# Antibody variants against an N-acetyltransferase

The target is an N-acetyltransferase from Actinomycetota, or possibly one domain of it. The site spans a short helix, several strands and the neighboring loops.

Target sequence: MPIEVVDNAAESRFEILVDGKVAGFADYLLLPTKIVFTHTEVRSEYEGQGLASRLIKHALDVSRDTGLTVVPQCPYVTRLIERNPEYKDLLDASVTG

The binder is an antibody Fv, made of a heavy and a light variable domain.

Starting design: VH: QVQLVQSGAEVKKPGASVKVSCKASGYTSTDVDINWVRQAPGQGLEWMGEIESDYNYTYYDEKFQGRVTMTRDTSISTAYMELSRLRSDDTAVYYCARDDKSSPKREEYWGQGTTVTVSS VL: DIQMTQSPSFLSASVGDRVTITCRASQSIYIRLAWYQQKPEKAPKRLIYKASTLQSGVPSRFSGSGSGTEFTLTISSLQPEDFATYYCQQDYMYPYTFGQGTKLEIK

A model of the two together, with the target as the first chain:
């Protein structure tokens, strides 16, 4: 089953697609130098497949590539960064300070 | 059905503070962002800031950072904007606006505006 | 900050005319653009959001188009009640800036 993560800028969220259908999303707010992740959701029929982890890792990778620091207001993003320390350097000074 | 009623006009001296209230009636959704926008006499619209739904995080235009505080009390469906250290160029009509992102029609509602006049 | 520049600042037209107002963003905002109408001494009213989605209750003579950096508001057959000031606003990135406005007057 094809799995793809896309940036849906029109809805201000990253989406994870399974067979072209939205299986989950990570909502964000943009500031000039940072991105704020506010809510993460995976539909119940897709739970247990690691989709939230794939979604958030992709979103963090894009944030790094875009030169944005990260503010994790969403618990999924906070926990993922805790479990994947390679993303800690993305945390905005407001989070670490 | 939804109606936003703002507090009445205020006349203030330079250096004072003003706190404008914005009360919603006829609607109870909690998934609502609240924006504050002002308009000086004869001028265009100026976005001041937003209090975000869910966790009440606030985001202000840098122009107002340090002088503005936006809060809300969901128990009485009321939002507040307080602007301190007022100057004459803060004279404006102040509007609150609520965007109901959860509504199928995505209705947006504006208060009637509150005139704040800053003069010596 | 994303600058929003409207063109023209001032427009004179007759009832029945087709009117086009443009809004240019200083960087891509994708489709995160709204159009507002404001009549004197009234609060603004949102006509269009997401560049082209018509707000419920807004007449179909209003339409929006564009993506990226250039957007247009079109009124296909101007009515007497359409004489107002029009603003674009982006909601892609804080601060959510407005354009400077376009005042539409009766010729």
């Amino acid at each position: 089953m094809p799995i793809e993560v896309v940036d849906n800028a029109a809805e201000s969220r990253f989406e994870i697609l399974v067979d072209g259908k939205v299986a989950g999303f990570a909502d964000y707010l943009l500031l000039p130098t940072k991105i704020v992740f506010t809510h993460t959701e995976v539909r119940s029929e897709y739970e247990g497949q690691g989709l939230a982890s794939r979604l958030i890792k992709h979103a963090l990778d894009v944030s790094r590539d875009t030169g944005l620091t990260v503010v994790p207001q969403c618990p999924y993003v906070t926990r993922l960064i805790e479990r994947n320390p390679e993303y800690k350097d993305l945390l905005d000074a407001s989070v670490t300070g | 059905q939804v109606q936003l009623v703002q507090s009445g006009a205020e006349v203030k001296k330079p250096g004072a503070s003003v706190k404008v209230s914005c009360k919603a009636s006829g609607y109870t959704s909690t998934d609502v962002d609240i924006n504050w926008v002002r308009q000086a006499p004869g001028q265009g619209l100026e976005w001041m800031g937003e209090i975000e739904s869910d966790y009440n995080y606030t985001y202000y235009d840098e122009k107002f950072q340090g002088r503005v505080t936006m809060t809300r009390d969901t128990s009485i469906s009321t939002a507040y904007m307080e602007l301190s250290r007022l100057r004459s160029d803060d004279t404006a009509v102040y509007y609150c606006a609520r965007d109901d992102k959860s509504s199928p029609k995505r209705e947006e509602y504006w208060g009637q505006g509150t005139t704040v006049t800053v003069s010596s | 900050d994303i600058q929003m520049t409207q063109s023209p600042s001032f427009l004179s037209a007759s009832v029945g005319d087709r009117v086009t107002i443009t809004c240019r963003a200083s960087q891509s905002i994708y489709i995160r653009l709204a159009w507002y109408q404001q009549k004197p001494e009234k609060a603004p009213k949102r006509l269009i959001y997401k560049a082209s989605t018509l707000q419920s209750g807004v007449p179909s003579r209003f339409s929006g188009s564009g993506s990226g950096t250039e957007f247009t508001l079109t009124i296909s057959s101007l009515q007497p009640e359409d004489f107002a000031t029009y603003y674009c606003q982006q909601d892609y990135m804080y601060p959510y800036t407005f354009g400077q406005g376009t005042k539409l007057e009766i010729k």

Binder residues are marked heavy or light and numbered sequentially along each chain, not by an antibody scheme. All structures and outcomes here are computed predictions of the interface, and none has been tested by experiment. Each round mutates the parent sequence, meaning the best design so far, and is compared with it.

1. Is light Y92V any cause for concern about predicted binding? Yes, binding is predicted to worsen. Light Tyr92, in CDR-L3, rests against target Leu30. The valine variant cannot be placed reliably on the target, so its contacts are unknown, but a short, branched side chain probably covers the leucine less well than a broad ring. The starting design remains the parent sequence.

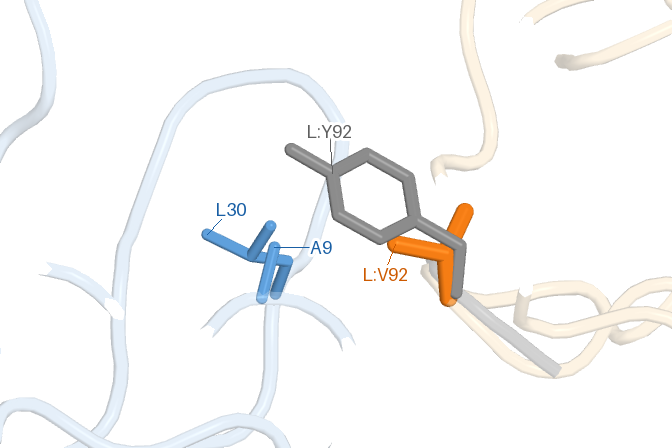
Light Y92V, laid onto the earlier design's pose near target Ala9 and Leu30, with the old side chain gray, the new one orange and target residues blue. Only one of the repeated predictions is pictured each time, with dashes for its possible hydrogen bonds; some don't hold up in repeat predictions, and the text doesn't count them.

2. Would light Y30N make the antibody bind any differently from the parent sequence? Yes, it is predicted to bind more strongly. Light Tyr30, in CDR-L1, touches target Ala9, whereas asparagine lies against both Ala9 and Ala10. These helical alanines have very small side chains, and a compact partner may settle beside them more easily than a bulky ring. The mutation is carried forward.

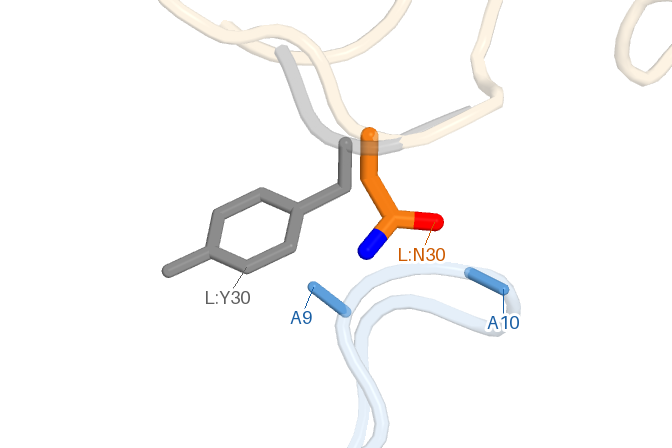
Light Y30N beside target Ala9 and Ala10.

3. Will the target be held less tightly after heavy Y57F + light M93I? Yes, far less tightly, according to the prediction. In the parent sequence, heavy Tyr57 in CDR-H2 meets target Gln73, and light Met93 in CDR-L3 lies across target Leu30, Leu31 and Pro32. One mutation removes a hydroxyl and the other puts a branched side chain in place of a flexible one. No dependable complex emerges, and this round cannot divide the blame. Both are discarded.

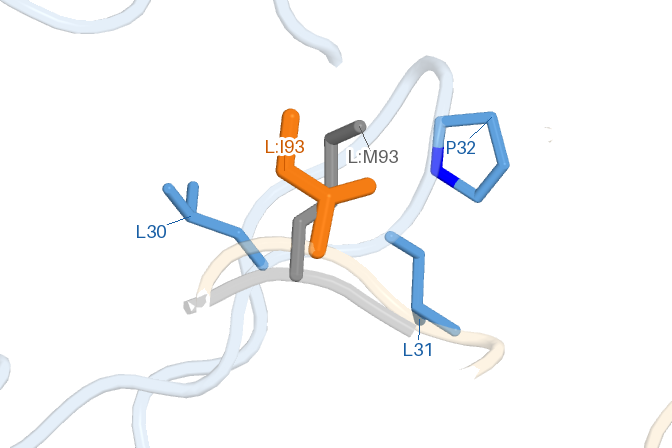
Light M93I with target Leu30, Leu31 and Pro32.

4. What effect does light M93V have on affinity for the target? Predicted affinity falls sharply. Where light Met93 spans target Leu30, Leu31 and Pro32, valine yields no trustworthy arrangement of the complex. Being hydrophobic is apparently not enough, and methionine's length and flexibility probably let it follow this surface. That suggests isoleucine contributes to the loss in round 3, without clearing heavy Y57F. Methionine stays.

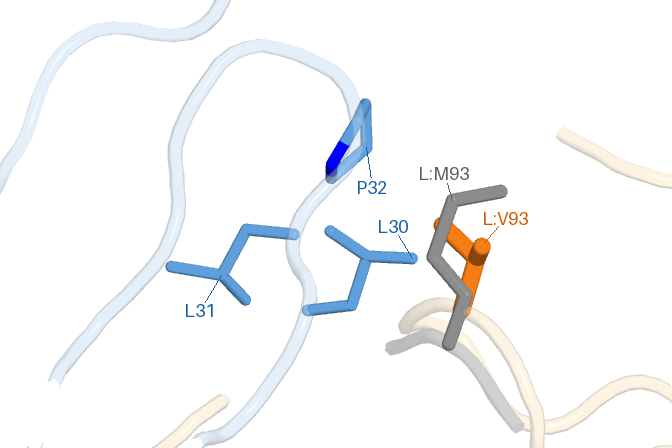
Light M93V with target Leu30, Leu31 and Pro32.

5. Does heavy D54R represent an improvement in binding? Yes, a large predicted improvement. Heavy Asp54, in CDR-H2, only grazes target Thr38 and His39, while arginine lies against His39 and hydrogen bonds to it. Heavy Glu52 and Tyr55 also gain contact with target Thr38, and heavy Tyr57 with target Val36, although heavy Tyr59 loses its contact with target Leu29 and its hydrogen bond to target Gln73. Longer reach may be the reason, along with removal of a negative charge near target Asp27 and Glu41. This variant becomes the parent sequence.

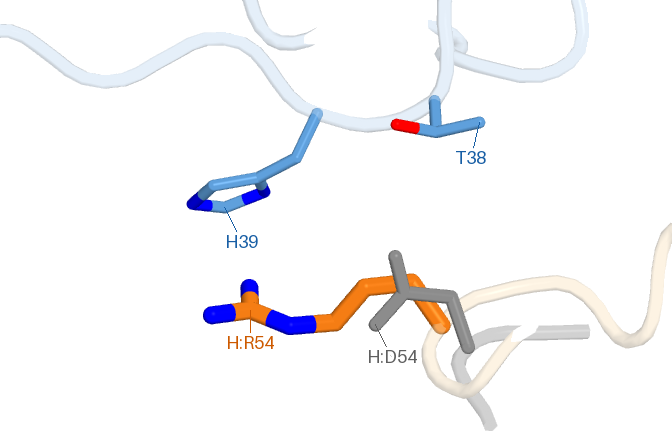
Heavy D54R beside target Thr38 and His39.

6. How would light K50R change the antibody's engagement with the target? It weakens the modelled engagement. Light Lys50, in CDR-L2, forms a salt bridge with target Glu11. Arginine keeps the bridge and adds a hydrogen bond to the backbone of target Ala10. Across the interface, however, heavy Glu52 leaves target Thr38, and heavy Tyr55 leaves target Gln73 and Pro75. The larger charged group may shift how the whole antibody sits, so a local gain can be a net loss. Lysine is retained.

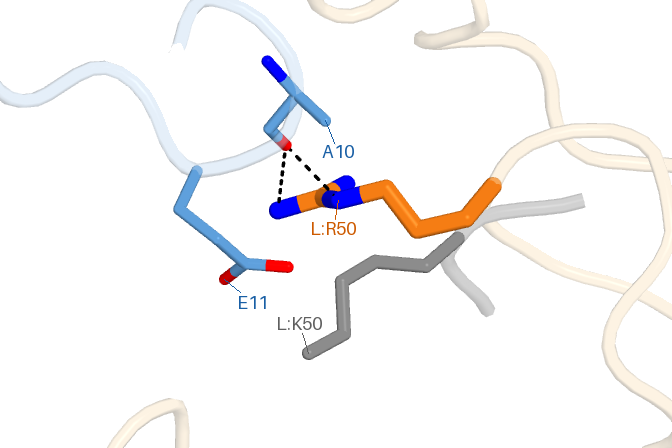
Light K50R near target Ala10 and Glu11.

7. Does light K50V pose any risk to predicted binding? Yes, binding is expected to weaken. Valine touches target Ala10 but has no charge to replace the salt bridge between light Lys50 and target Glu11. Heavy Tyr55 now meets target His39 and hydrogen bonds to it in place of heavy Arg54, while losing target Gln73, and heavy Glu52 loses target Thr38. Taken with round 6, this suggests that both the charge and the shape of lysine suit the position. The parent sequence stands.

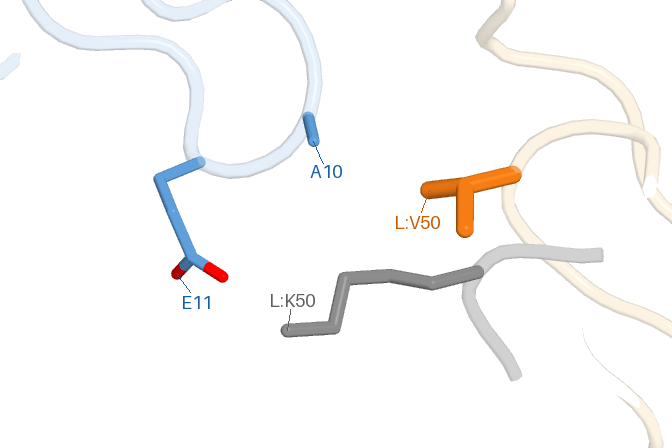
Light K50V near target Ala10 and Glu11.

8. Would heavy I34V leave the antibody binding any differently? No, the prediction is essentially the same. Neither isoleucine nor valine at this CDR-H1 position makes consistent contact with the target, and trimming one carbon presumably leaves the binding loops undisturbed. The mutation is not adopted.

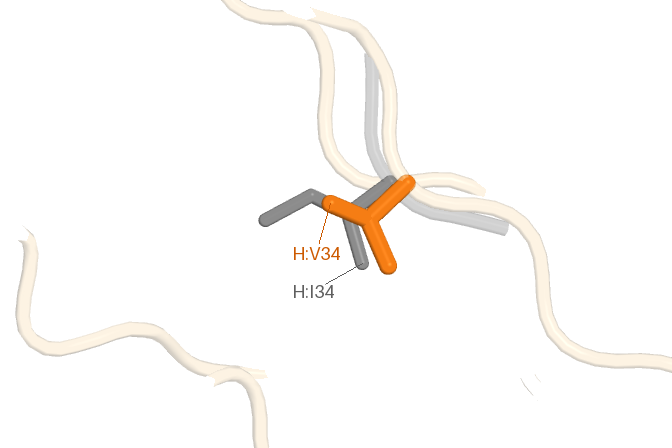
Heavy I34V, with no target residue close enough to be drawn.

9. Will the target be bound less tightly after light N30H + light Y94M? Yes, the predicted hold is looser. Light His30 touches target Ala9, as asparagine does in the current parent sequence. In CDR-L3, light Met94 keeps tyrosine's backbone hydrogen bond with target Leu30 and its contact with Leu29, but misses Leu31. Heavy Tyr59 recovers its contacts with target Leu29 and Gln73, while heavy Glu52 loses target Leu29 and Thr38, and heavy Arg54 its hydrogen bond to target His39. Poorer coverage of the leucines may matter, but either mutation could be responsible, and neither is kept.

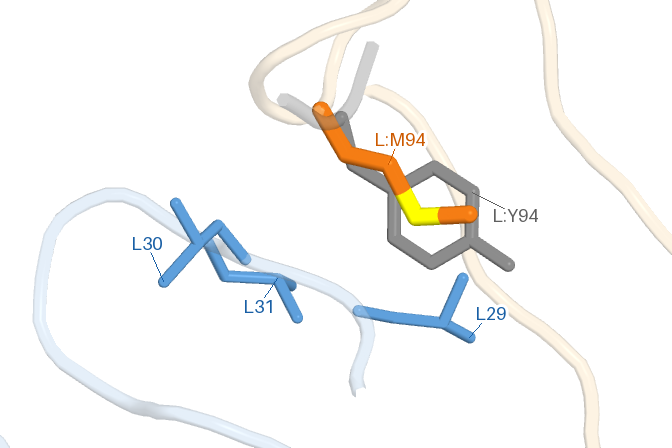
Light Y94M with target Leu29, Leu30 and Leu31.

10. How does heavy Y57N + light Y94F affect affinity? Computed affinity decreases greatly. Heavy Tyr57 covers target Leu29, Val36 and Gln73, whereas asparagine reaches only Gln73, to which it hydrogen bonds. Light Phe94 preserves tyrosine's contacts with target Leu29, Leu30 and Leu31. Heavy Tyr59 again recovers target Leu29 and Gln73, but heavy Glu52 loses Leu29, and both it and heavy Tyr55 lose target Thr38. The missing ring at heavy 57 seems the likelier cause, though the pair does not isolate it. Both mutations are dropped.

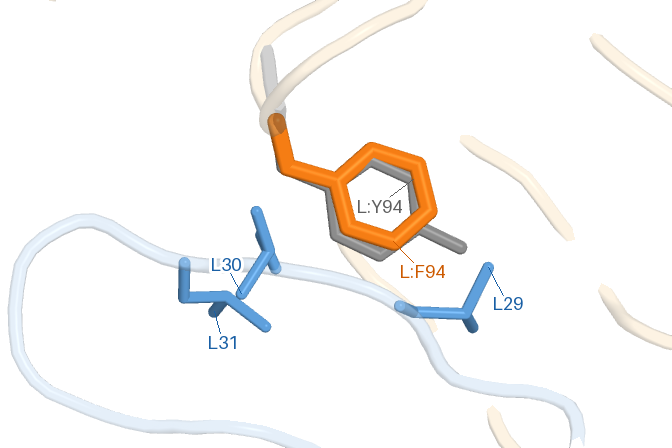
Light Y94F with target Leu29, Leu30 and Leu31.

11. Is heavy Y55S an improvement on the parent sequence? Yes, predicted binding improves. Heavy Tyr55, in CDR-H2, contacts target Thr38, Gln73 and Pro75, and serine keeps only Thr38 in this model. The contacts alone do not explain the gain. One possibility is that the ring crowds this spot and a small polar side chain lets the loop sit more comfortably. Serine joins the parent sequence.

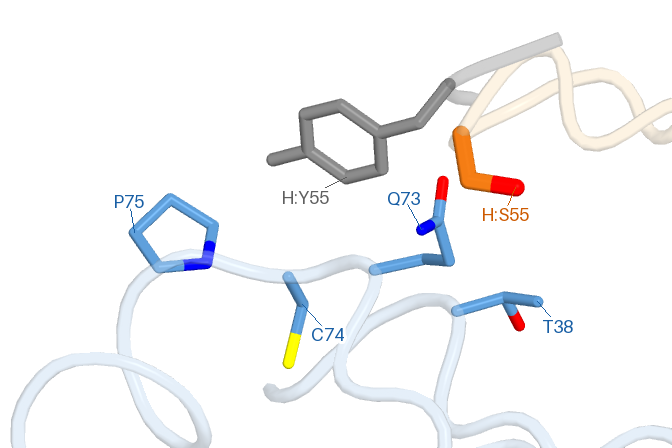
Heavy Y55S among target Thr38, Gln73, Cys74 and Pro75.

12. How would heavy E52Q + light I31L alter engagement with the target? Predicted engagement is about unchanged. In CDR-H2, heavy Glu52 touches target Leu29 and Thr38, and its neutral counterpart glutamine keeps Leu29. In CDR-L1, leucine at light 31 rests on target Ala10 just as isoleucine does. Both mutations preserve size and appear tolerated, although opposing effects could cancel. Neither is carried forward.

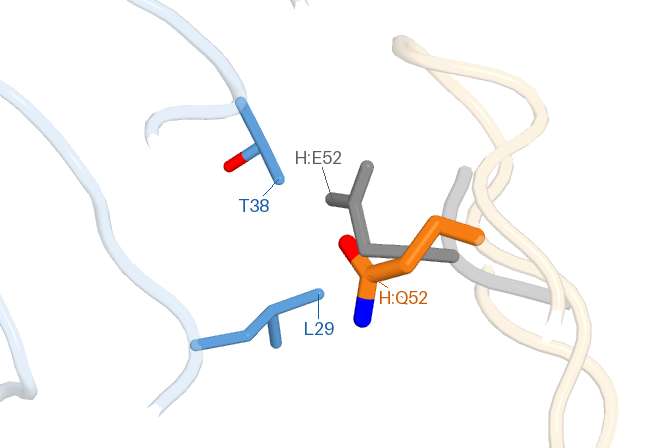
Heavy E52Q beside target Leu29 and Thr38.

13. Need a designer worry about what heavy R54S + light Y92G does to binding? Yes, binding is predicted to become much worse. In the parent sequence, heavy Arg54 lies against target His39, hydrogen bonds to it and forms a salt bridge with target Glu41, while light Tyr92 covers target Leu30. Serine and glycine remove most of this side-chain bulk, and the variant has no reliable placement. Round 1 makes the lost tyrosine a plausible contributor, but each mutation's share is unknown. Both are rejected.

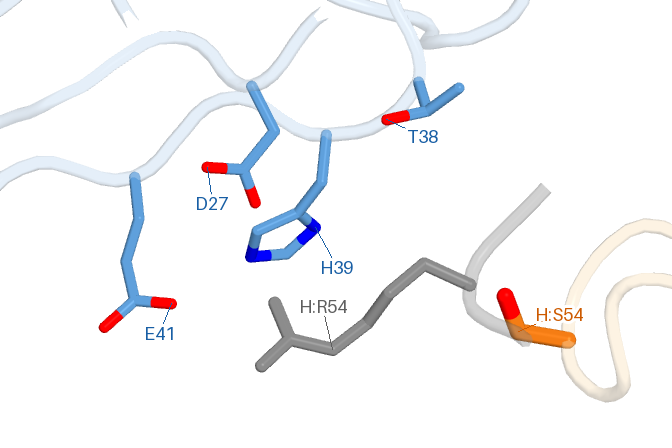
Heavy R54S, laid onto the earlier design's pose, with target Asp27, Thr38, His39 and Glu41.

14. Would heavy S53R + light Y94L bind the target any differently from the parent sequence? Yes, more strongly in the prediction. Heavy Ser53, in CDR-H2, has no lasting contact with the target, and arginine just brushes target Asp27. Light Leu94 reproduces tyrosine's packing against target Leu29 and Leu31 and its backbone hydrogen bond with Leu30. Attraction between arginine and the acidic aspartate may help, but this round alone cannot assign credit. Both mutations are carried forward.

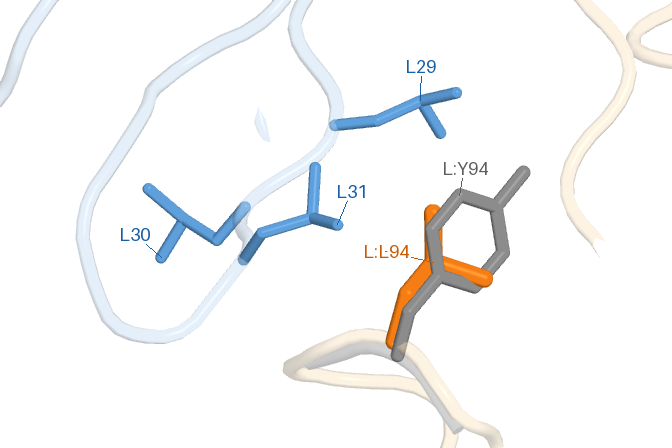
Light Y94L with target Leu29, Leu30 and Leu31.

15. What does heavy R54Q do to affinity for the target? It has no discernible effect on predicted affinity. Like arginine, glutamine lies against target His39 and hydrogen bonds to it. A positive charge at heavy 54 therefore seems unnecessary, at least with heavy Arg53 next door. The parent sequence keeps arginine.

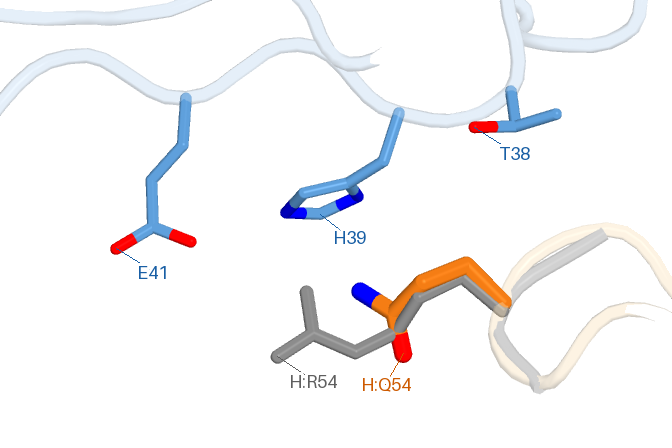
Heavy R54Q near target Thr38, His39 and Glu41.

16. Does heavy R54Y improve binding? No, predicted binding is neither better nor worse. Tyrosine gives up arginine's hydrogen bond to target His39 but still rests against that residue. Arginine, glutamine and tyrosine differ chemically, yet all reach the histidine and none is acidic, which may be what counts here. The parent sequence is unchanged.

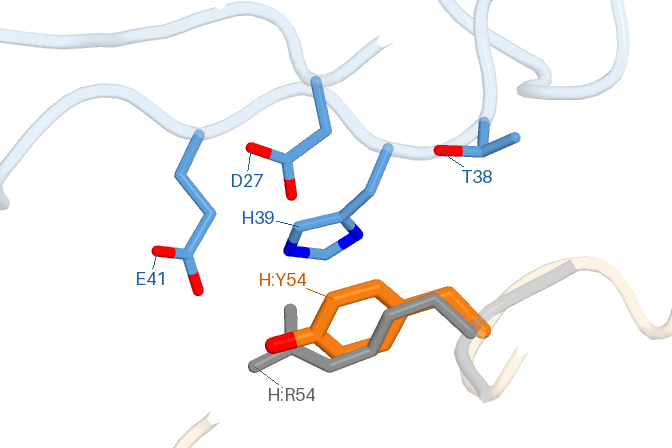
Heavy R54Y near target Asp27, Thr38, His39 and Glu41.

17. How would light L94Y change engagement with the target? Modelled engagement stays about level. Both residues contact target Leu29 and Leu31, and their hydrogen bond with target Leu30 uses only backbone atoms. Because this reverses one half of round 14 at no evident cost, it points to heavy S53R as the main source of that gain. Leucine remains in place.

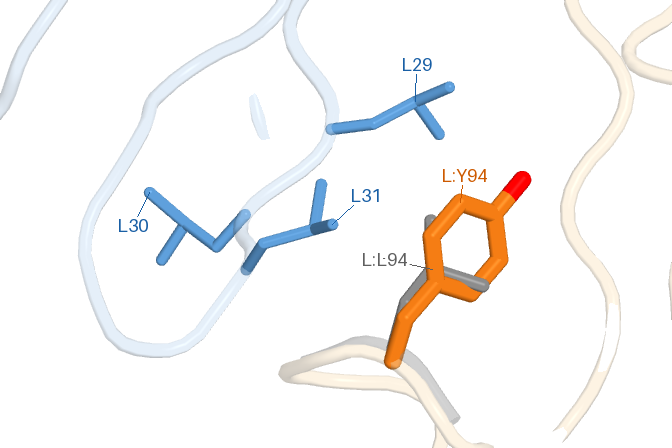
Light L94Y with target Leu29, Leu30 and Leu31.

18. Will the target be gripped less tightly after heavy S55L? Yes, a weaker grip is predicted. In the current parent sequence, heavy Ser55 touches target Thr38 and Gln73, and leucine keeps only Gln73. Heavy Arg54 also exchanges its hydrogen bond to target His39 for a salt bridge with target Asp27. Since serine outperforms both tyrosine and leucine, bulk here probably displaces the loop. Serine is retained.

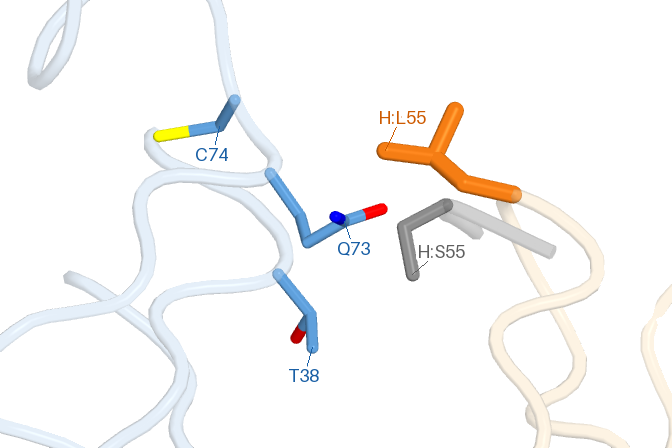
Heavy S55L among target Thr38, Gln73 and Cys74.

The best design overall is the one from round 14, which carries heavy S53R + heavy D54R + heavy Y55S + light Y30N + light Y94L. Its interface is modelled with confidence, and its predicted binding is far better than that of the starting design.

Final design: VH: QVQLVQSGAEVKKPGASVKVSCKASGYTSTDVDINWVRQAPGQGLEWMGEIERRSNYTYYDEKFQGRVTMTRDTSISTAYMELSRLRSDDTAVYYCARDDKSSPKREEYWGQGTTVTVSS VL: DIQMTQSPSFLSASVGDRVTITCRASQSINIRLAWYQQKPEKAPKRLIYKASTLQSGVPSRFSGSGSGTEFTLTISSLQPEDFATYYCQQDYMLPYTFGQGTKLEIK

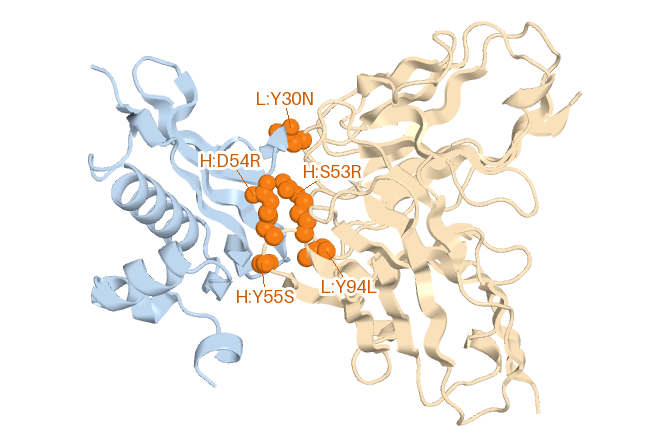
The whole final complex, with the target pale blue, the binder pale orange and the side chains that differ from the start as orange spheres.

Against the hydrophobic stretch from target Leu29 to Pro32, the predictions favor broad coverage by CDR-L3: an aromatic ring at light 92, a long, flexible methionine at light 93, and leucine or tyrosine at light 94, whose backbone pairs with target Leu30. At the target helix, they favor a compact asparagine at light 30 and lysine at light 50 opposite target Glu11. Light Ile31 rests on target Ala10, and light Arg32, which is never varied, hydrogen bonds to target Ala10 and Ser12.

In CDR-H2, the predictions favor arginine at heavy 53 near target Asp27, a side chain at heavy 54 that reaches target His39 (arginine, glutamine or tyrosine), and a small serine at heavy 55. Heavy Tyr57 appears worth keeping over target Leu29, Val36 and Gln73, flanked by heavy Glu52 and Tyr59.

The predictions disfavor aspartate at heavy 54, bulk at heavy 55, valine at light 92 or 93, and either arginine or valine at light 50. They also caution against choosing a side chain for one added hydrogen bond or salt bridge when it unsettles contacts elsewhere on the target.